Mutations in a minibinder directed at a bacterial thioredoxin

Target, a bacterial thiol reductase thioredoxin: MPMMSLLKYLEGRMSSIKIIHCTSSSCGVCTSLTPKLSKLSEGLGIDYEEVDVTVSNSEAIKYRVLSAPTILLMVEGKEYLRENGYISLDKFKDKILRVKSLMDE

Starting design, a 90-residue minibinder: GLSDEDQELIKAVVDSAVNSFMRYKRRGGKLDDELVEIRMIMFERYLELLKEELEKSLSEGEKEELREYLKKVYKDYEKFLRRQVEAANN

Co-folded model of the target and the binder:
């Protein structure tokens, strides 16, 4: 493969940041967090996924989630940050903004 | 061993990462462990994509040589970043 074509392919690839909100049917707080996280992700232009660990044991095992709510910040498919129990959306937003600035380019 | 073309491509990826870091540094970006962590995640992903492409034309022996070479490239780049952070904080 010509070097220029491969480099263009690699450069055309988008860096990804994703919020994964792990919820459960017994999590009253999750109902109020979902719209806030969805709005946050939309405002920051990052992906959002919600996973109900009550109905998906494979997802609970995959992310090693023990309780809801659990919020994961994924960078290029790797877990970078995990918050559970007490979740400060302001601090979480600040962390996302910091991560975005570090991924600059 | 790895072809001259393959080695030049790997060097180009490393040079791109170094240049990106140097631009960040010139802009007065904060040099801390968080920078190293995030940049190494990005670099690892670029090396994975490069490995997948290069392996398409390699024998099994050459694939192993490539994997070992890329492990060293990864470690050397991390050492480079950590030295930059250490220098900035001393």
């Amino acid at each position: 493969m010509p070097m220029m074509s491969l480099l263009k392919y690699l450069e055309g690839r988008m860096s990804s940041i994703k919020i994964i909100h792990c919820t459960s049917s017994s999590c009253g707080v999750c109902t109020s967090l979902t719209p806030k996280l969805s709005k946050l992700s939309e405002g920051l232009g990052i992906d959002y996924e919600e996973v109900d660990v009550t109905v998906s044991n494979s997802e609970a095992i995959k992310y090693r989630v023990l309780s809801a709510p659990t919020i994961l910040l994924m960078v290029e498919g790797k877990e970078y940050l995990r918050e559970n129990g007490y979740i400060s959306l302001d601090k979480f937003k600040d962390k996302i903004l910091r991560v975005k600035s570090l991924m600059d380019e | 061993g790895l072809s001259d073309e393959d080695q030049e491509l790997i060097k180009a990826v490393v040079d791109s990462a170094v240049n990106s870091f140097m631009r960040y540094k010139r802009r007065g970006g904060k040099l801390d462990d968080e920078l190293v962590e995030i940049r190494m995640i990005m670099f690892e992903r670029y090396l994975e994509l490069l490995k997948e492409e290069l392996e398409k034309s390699l024998s099994e022996g050459e694939k192993e040589e490539l994997r070992e070479y890329l492990k060293k490239v990864y470690k050397d780049y991390e050492k480079f970043l950590r030295r930059q952070v250490e220098a900035a904080n001393n």

The site comprised a largely hydrophobic helix near the target's N terminus (M3, L6, L7, L10), a strand surface (V75, K78, Y80) and the C-terminal helix (K95, R98, V99, L102, M103). Binder helix 2 supplied most of the starting interface, with I38, I41 and M42 at its centre and E34 and E44 forming salt bridges. Binder helix 1 reached the target's N-terminal helix through L9 and A12, and its C-terminal end through Y24 and R27.

All structures and binding effects described here were predicted by computation, not observed in experiments. Mutations refer to the binder, and each round was compared with the working design, the best obtained up to that point.

Round 1. Within the binder, V13A increased the predicted affinity for the target. Valine had grazed target L7 and L10, whereas alanine grazed only L7. Further along helix 1, binder R23 and R27 engaged target E105, while the Y24 hydrogen bond to target R98 and the R27 salt bridge to target D104 disappeared. The smaller side chain may have let the helix settle differently. V13A was carried forward.

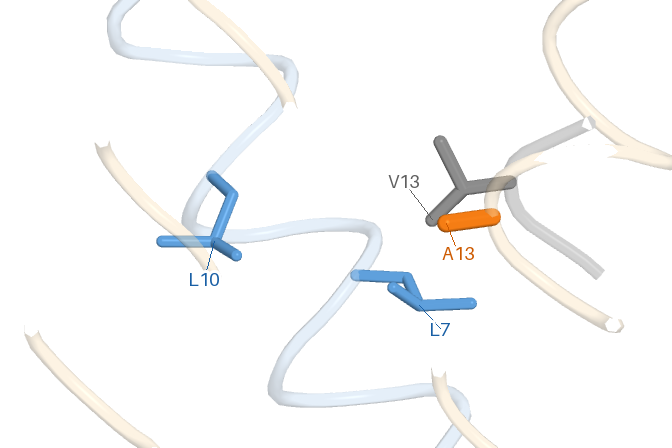
V13A beside target L7 and L10, with the old side chain gray, the new one orange and target residues blue, as in all close-ups. Only one of the repeated predictions is pictured each time, with dashes for its possible hydrogen bonds; a bond that most other predictions lack is treated as absent in the text.

Round 2. Introduced into the binder, I41F/L50V lowered the computed affinity and was not kept. F41 retained target V75 and K78 but exchanged E76 for E79 and Y80. The shorter V50 scarcely reached target L10, against which leucine had rested. Either extra bulk over the strands or looser hydrophobic packing at the helix could have been responsible.

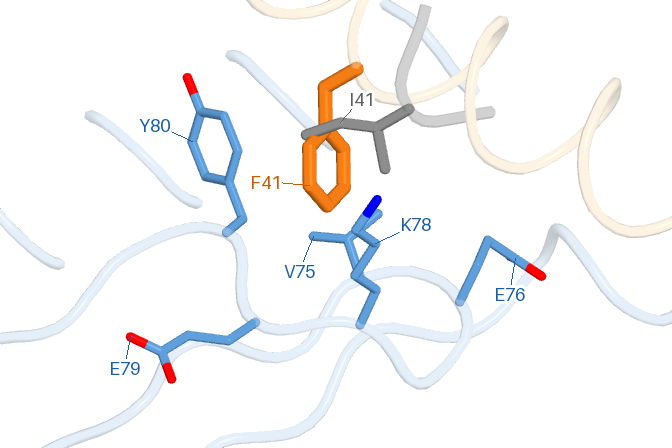
I41F with target V75, E76, K78, E79 and Y80.

Round 3. As for R39L/I41R, the binder was predicted to bind far worse, and the pair was dropped. R39 had donated hydrogen bonds to the backbone of target L102 and D104; leucine, lacking a side-chain donor, merely lay against L102. R41 bonded to the backbone of target Y80 but left the V75, E76 and K78 patch that isoleucine had covered. Both losses were plausible causes.

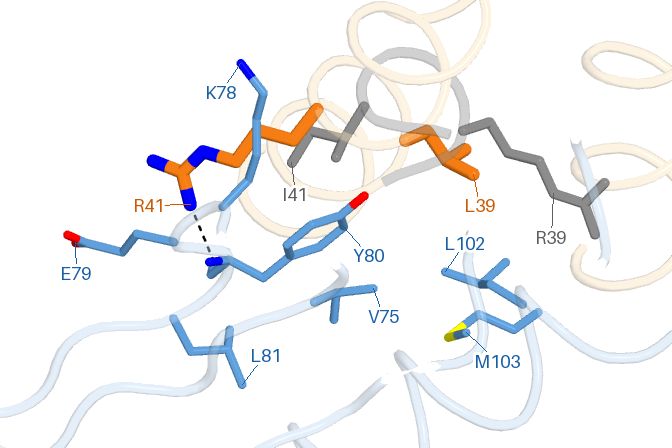
R39L/I41R with target residues including V75, K78, Y80 and L102.

Round 4. As a variant of the working design, A13G/I38L was a far weaker binder in the model and was discarded. Local contacts explained little: G13 still brushed target L7, and L38 still met target Y80, V99 and L102. Binder R23 and R27 lost interactions with target E105, which Y24 and R39 contacted instead. Glycine may have loosened helix 1, or leucine's different branching may have fitted the central patch poorly.

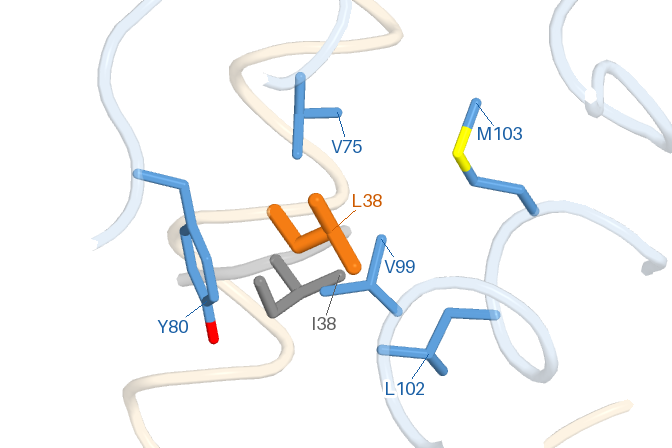
I38L among target V75, Y80, V99, L102 and M103.

Round 5. Within the binder, D6V/L9Q decreased the predicted affinity and was not retained. Position 6 had no stable contact with the target in either form. L9 had spanned target M3, L6 and L7, whereas glutamine met only M3. Reduced coverage of this hydrophobic patch may have mattered in this background, although the mutations were not separated here.

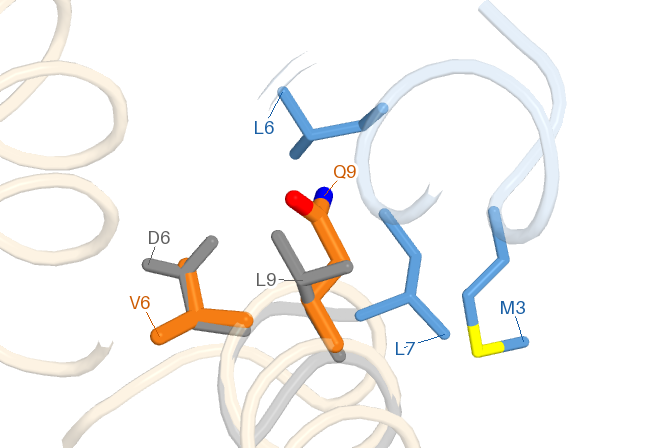
D6V/L9Q with target M3, L6 and L7.

Round 6. Introduced into the binder, Y24F/L50F conserved the modelled affinity, and the working design stood. F24 lay against target L102 as tyrosine had, suggesting that the hydroxyl was dispensable. F50 reached target L7 as well as L10, but binder L9 lost its hold on L7 and binder L49 parted from target R13. The larger ring appeared to redistribute packing without a net benefit.

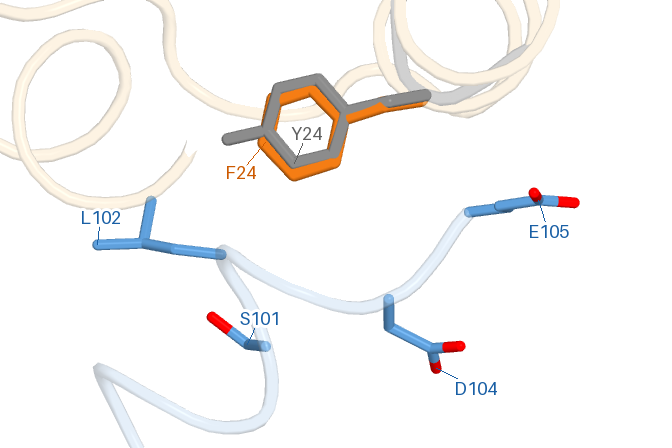
Y24F near target S101, L102, D104 and E105.

Round 7. As for L9R/R39Y, the binder ended up with far worse predicted binding, and neither mutation was kept. The charged R9 only skimmed target M1 and M3, giving up leucine's hydrophobic packing. Y39 leaned on target L102 without arginine's hydrogen bonds to the L102 and D104 backbone. The binder also shifted on the target, perhaps because both ends of the interface had been disturbed.

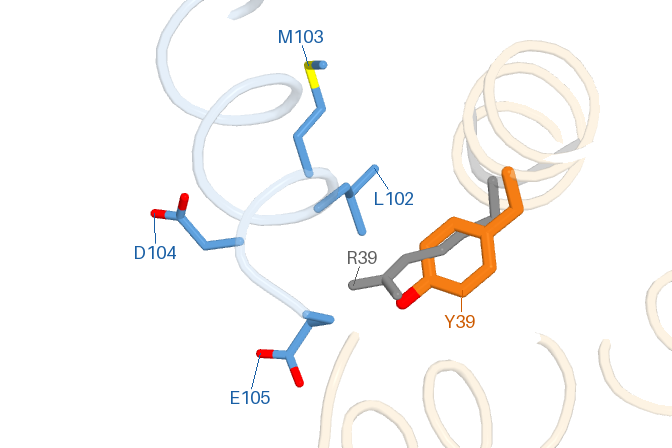
R39Y beside target L102, M103, D104 and E105.

Round 8. As a variant of the working design, R45K/Y46L was predicted to be a stronger binder. K45 preserved the contacts with target M14 and E76 without arginine's close approach to the like charge of target R13. L46 sat against target L7 and M14, whereas tyrosine had covered L10, E11 and M14 and hydrogen-bonded to E11. Reduced repulsion, a better aliphatic fit or both may have helped. The pair joined V13A in the working design.

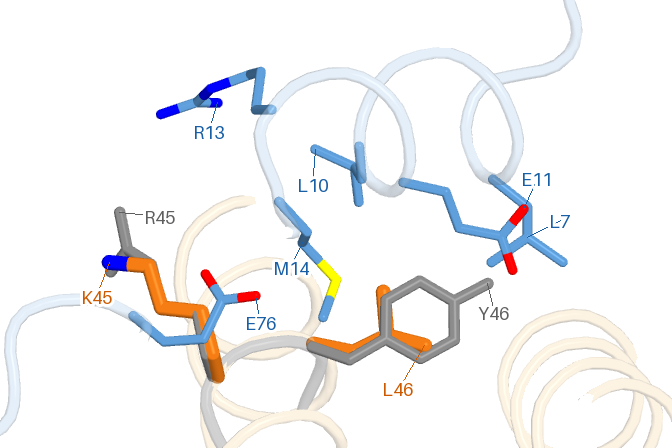
R45K/Y46L with target L7, L10, E11, R13, M14 and E76.

Round 9. Within the binder, E34Q/L46Q did not appreciably alter the computed affinity and was not adopted. Q34 lost the salt bridge to target R98 but kept the hydrogen bond to target Y80. Q46 retained target M14 and released L7. Binder E37 gained a hydrogen bond to target Y80, and I41 moved against the same ring, which may have offset the losses.

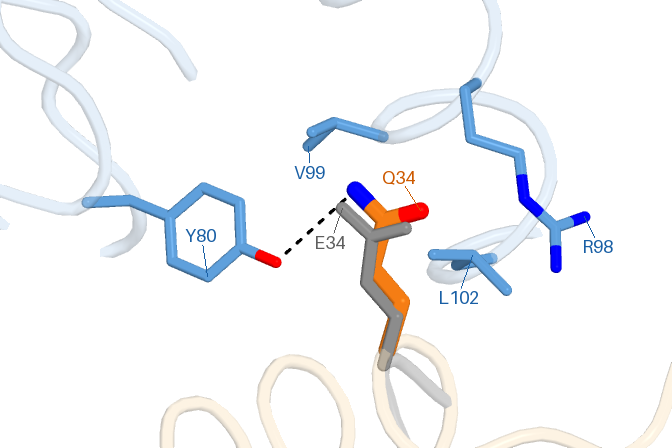
E34Q near target Y80, R98, V99 and L102.

Round 10. Introduced into the binder, L9G/I41G severely compromised the predicted affinity and was rejected. L9 had by then only light contact with target L6 and L7, and G9 just reached M3. Removing the I41 side chain erased its packing against target V75, E76 and K78, leaving a faint touch on E76. That was the larger structural loss, although either glycine could also have destabilized its helix.

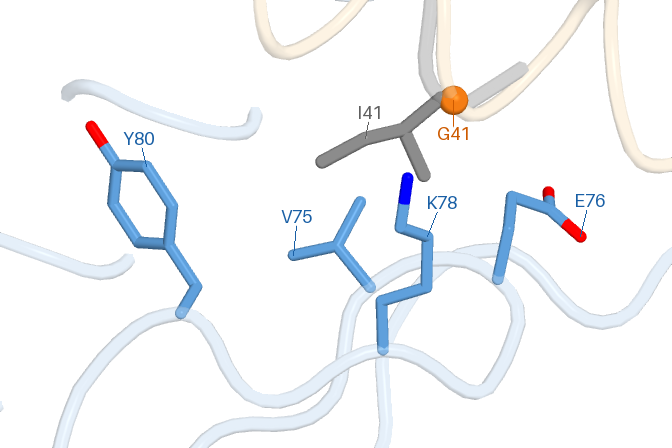
I41G opposite target V75, E76, K78 and Y80.

Round 11. As for E34L/L46I, the binder bound far worse in the model, and the pair was set aside. L34 stayed against target Y80, R98 and L102 but formed neither the hydrogen bond nor the salt bridge. I46 added target L10 and E11 to leucine's partners, L7 and M14. Since round 9 had tolerated loss of the salt bridge, likelier causes were a wholly nonpolar residue at 34 or β-branching within the helix at 46.

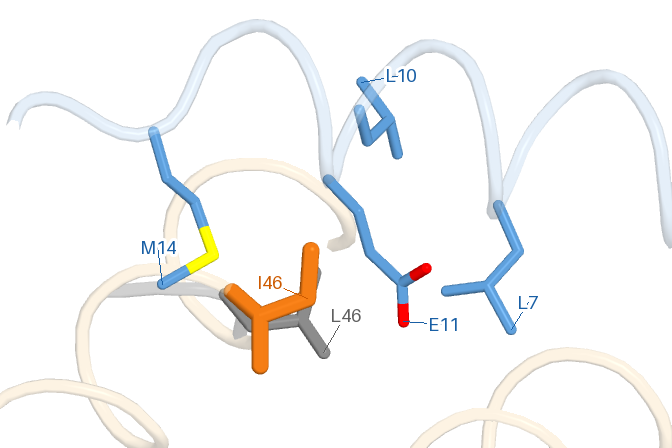
L46I among target L7, L10, E11 and M14.

Round 12. As a variant of the working design, D6V/K30P was a stronger predicted binder, and both mutations were carried forward. Neither position contacted the target consistently before or after, so the contacts did not explain the gain. Proline might have stiffened the loop leading into helix 2, but its contribution was not isolated from that of valine.

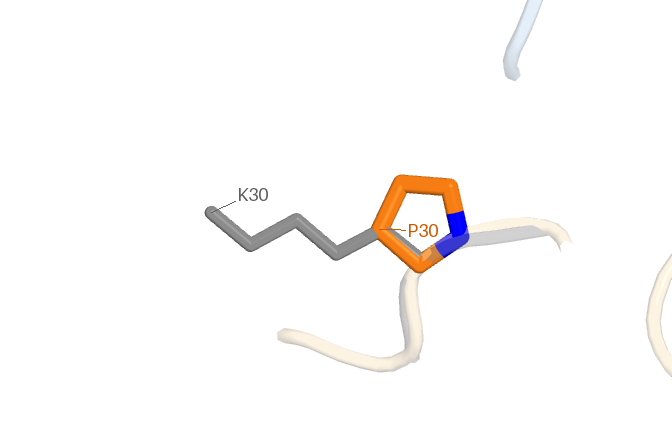
K30P, with no target residue near enough to be drawn.

Round 13. Within the binder, E8A/E34R left the expected affinity about the same and was not kept. Position 8 remained without a regular target partner. R34 lost the hydrogen bond to target Y80 and replaced the salt bridge to target R98 with a close approach of like charges. As in round 9, binder E37 and I41 gained interactions with Y80, possibly in compensation. A negative charge at 34 thus appeared unnecessary.

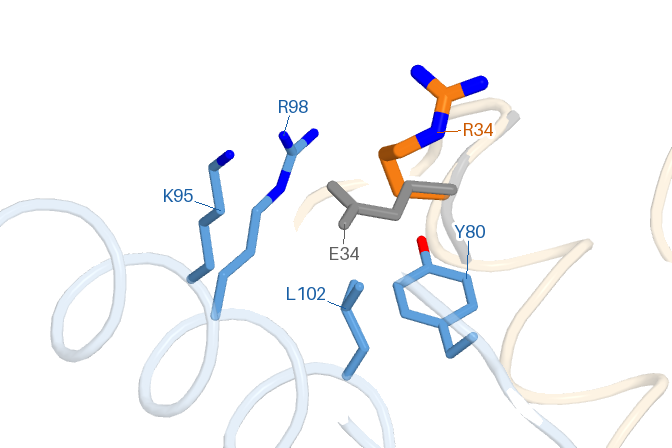
E34R with target Y80, K95, R98 and L102.

Round 14. Introduced into the binder, A13V/E68K conserved the predicted affinity, leaving the working design unchanged. The restored valine grazed target L7 as alanine had, and position 68, on helix 3, made no lasting target contact. Binder L9, A12 and S16 gained packing along the target's N-terminal helix, while L46 lost some. Alanine's advantage in round 1 may have depended on the background, or been masked here by E68K.

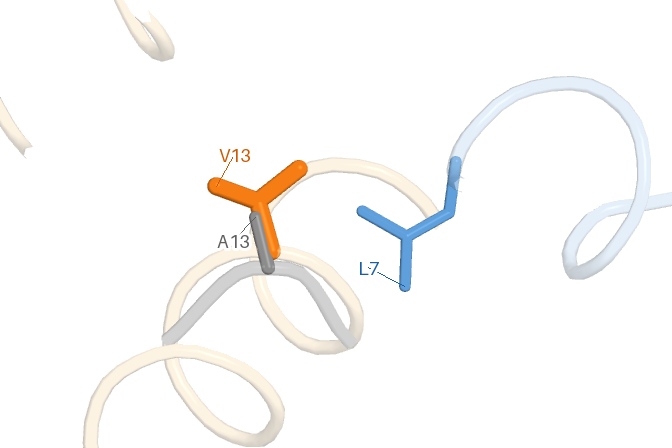
A13V beside target L7.

Round 15. As for I41Q/L46V, the binder was computed to bind far worse, and the variant was discarded. I41 had covered target V75, E76 and K78, and L46 had met target L7, E11 and M14. The variant could not be placed reliably on the target, so its contacts were unknown. A polar residue at 41 or a short, β-branched one at 46 might have undermined the packing.

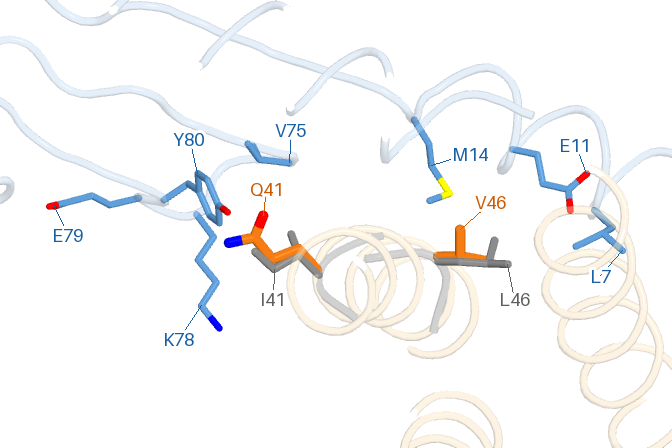
I41Q/L46V superimposed on the working design's pose, with target L7, E11, M14, V75, K78, E79 and Y80.

Round 16. As a variant of the working design, E8R/L49F was a weaker binder in the prediction and was dropped. R8 made a new but marginal contact with target M3. F49 left target L10 for S5 and Y9, and binder S16, K45 and L46 lost interactions with target E11, M14 and L7, respectively. The bulky ring may have changed how the target's N-terminal helix lay across the binder.

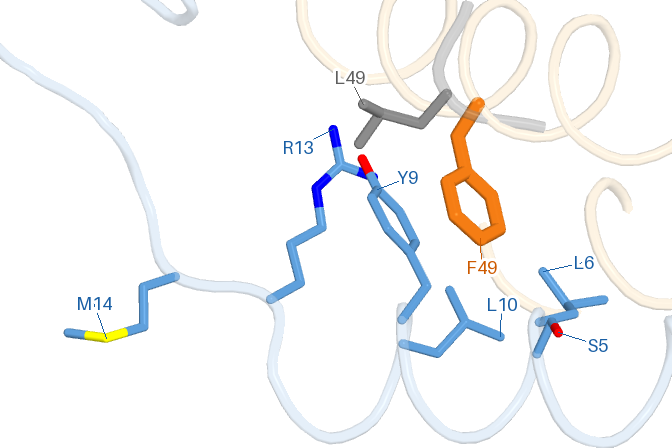
L49F with target S5, L6, Y9, L10, R13 and M14.

Round 17. Within the binder, L9Q alone made little difference to the modelled affinity and was not adopted. Leucine had rested only on target M3, and glutamine met L6 instead. Position 9 therefore tolerated a polar residue here. The decline in round 5 may have reflected leucine's broader contacts in that earlier design.

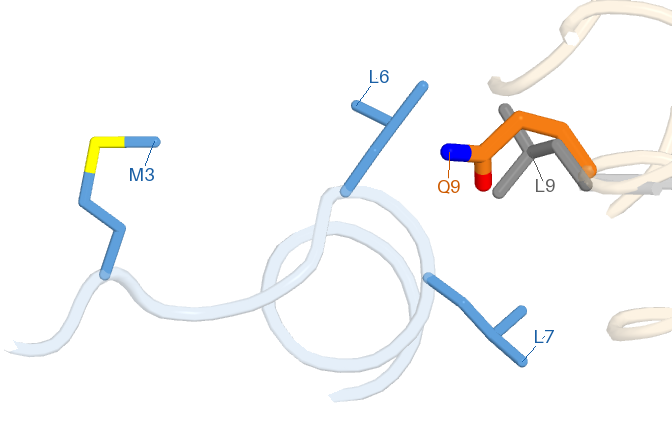
L9Q near target M3, L6 and L7.

Round 18. Introduced into the binder, R23S/R39K compromised the predicted affinity and was not retained. S23 hardly reached target E105, with which arginine had formed a salt bridge, and binder S20 lost its hydrogen bond to the same residue. K39 bonded to the backbone of target L102 but not D104, presumably lacking the span of a guanidinium group. Either mutation could have loosened the hold on the target's acidic tail.

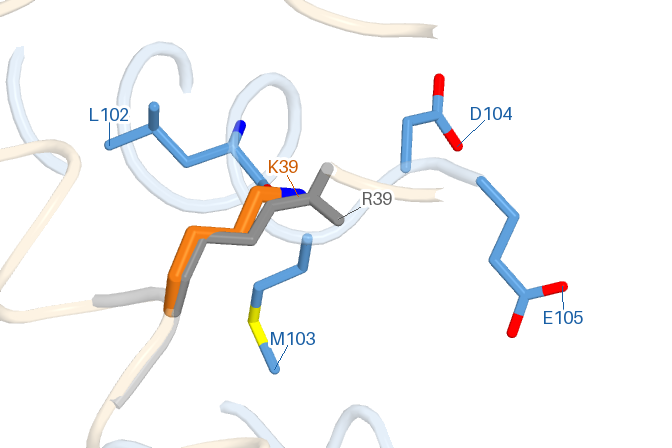
R39K beside target L102, M103, D104 and E105.

Round 19. As for M42I/L49I, the binder ended up with worse computed binding, and the pair was rejected. I42 still met target M103, and I49 touched target R13 and M14 in addition to L10. Nearby, however, binder I41 lost target E76 and binder L46 lost target L7. The more rigid, β-branched side chains may have disturbed their neighbours' fit.

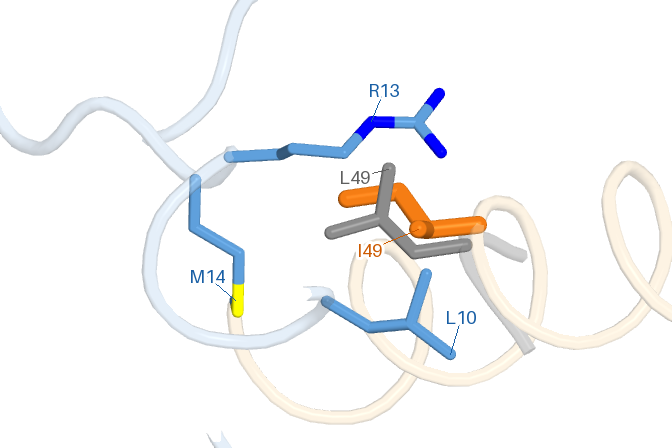
L49I with target L10, R13 and M14.

The best design overall was that of round 12, carrying D6V/V13A/K30P/R45K/Y46L. It was predicted to bind far better than the starting design, and its interface was modelled with confidence.

Final design: GLSDEVQELIKAAVDSAVNSFMRYKRRGGPLDDELVEIRMIMFEKLLELLKEELEKSLSEGEKEELREYLKKVYKDYEKFLRRQVEAANN

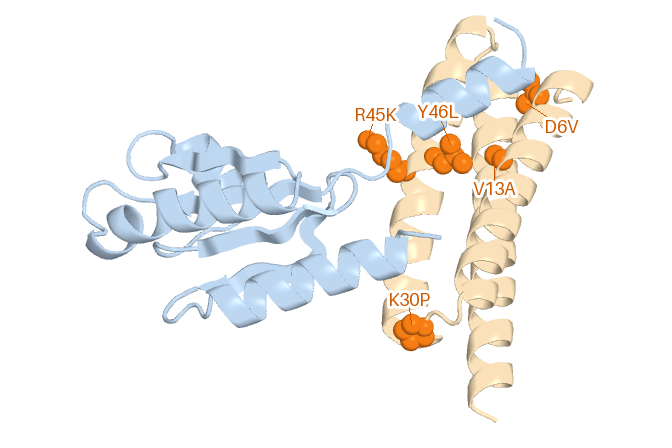
The final complex, with the target pale blue, the binder pale orange and the side chains that differ from the start shown as orange spheres.

Taken together, the predictions favored an aliphatic face on binder helix 2: I38 against target V75, Y80, V99 and L102, I41 on the strands, M42 on target M103, and L46, L49 and L50 along the target's N-terminal helix. Lysine at 45, which avoided crowding target R13, was favored together with leucine at 46. At the target's acidic C terminus, the preferred designs offered hydrogen-bond donors, with binder R39 engaging the backbone and S20, R23 and R27 surrounding E105. Binder position 34 accepted glutamate, glutamine or arginine, positions 24 and 50 accepted phenylalanine, and position 9 accepted glutamine in the final background. Alanine at 13 helped in the starting background, and V6 with P30 helped without steady target contact.

Most unfavorable mutations came in pairs, so individual blame remained an inference. Even so, every variant that replaced R39 or I41 was predicted to bind less well. The predictions favored keeping both, and avoiding glycine in the interface helices, leucine at 34, β-branched residues at 42, 46, 49 and 50, and a bulky aromatic ring at 49.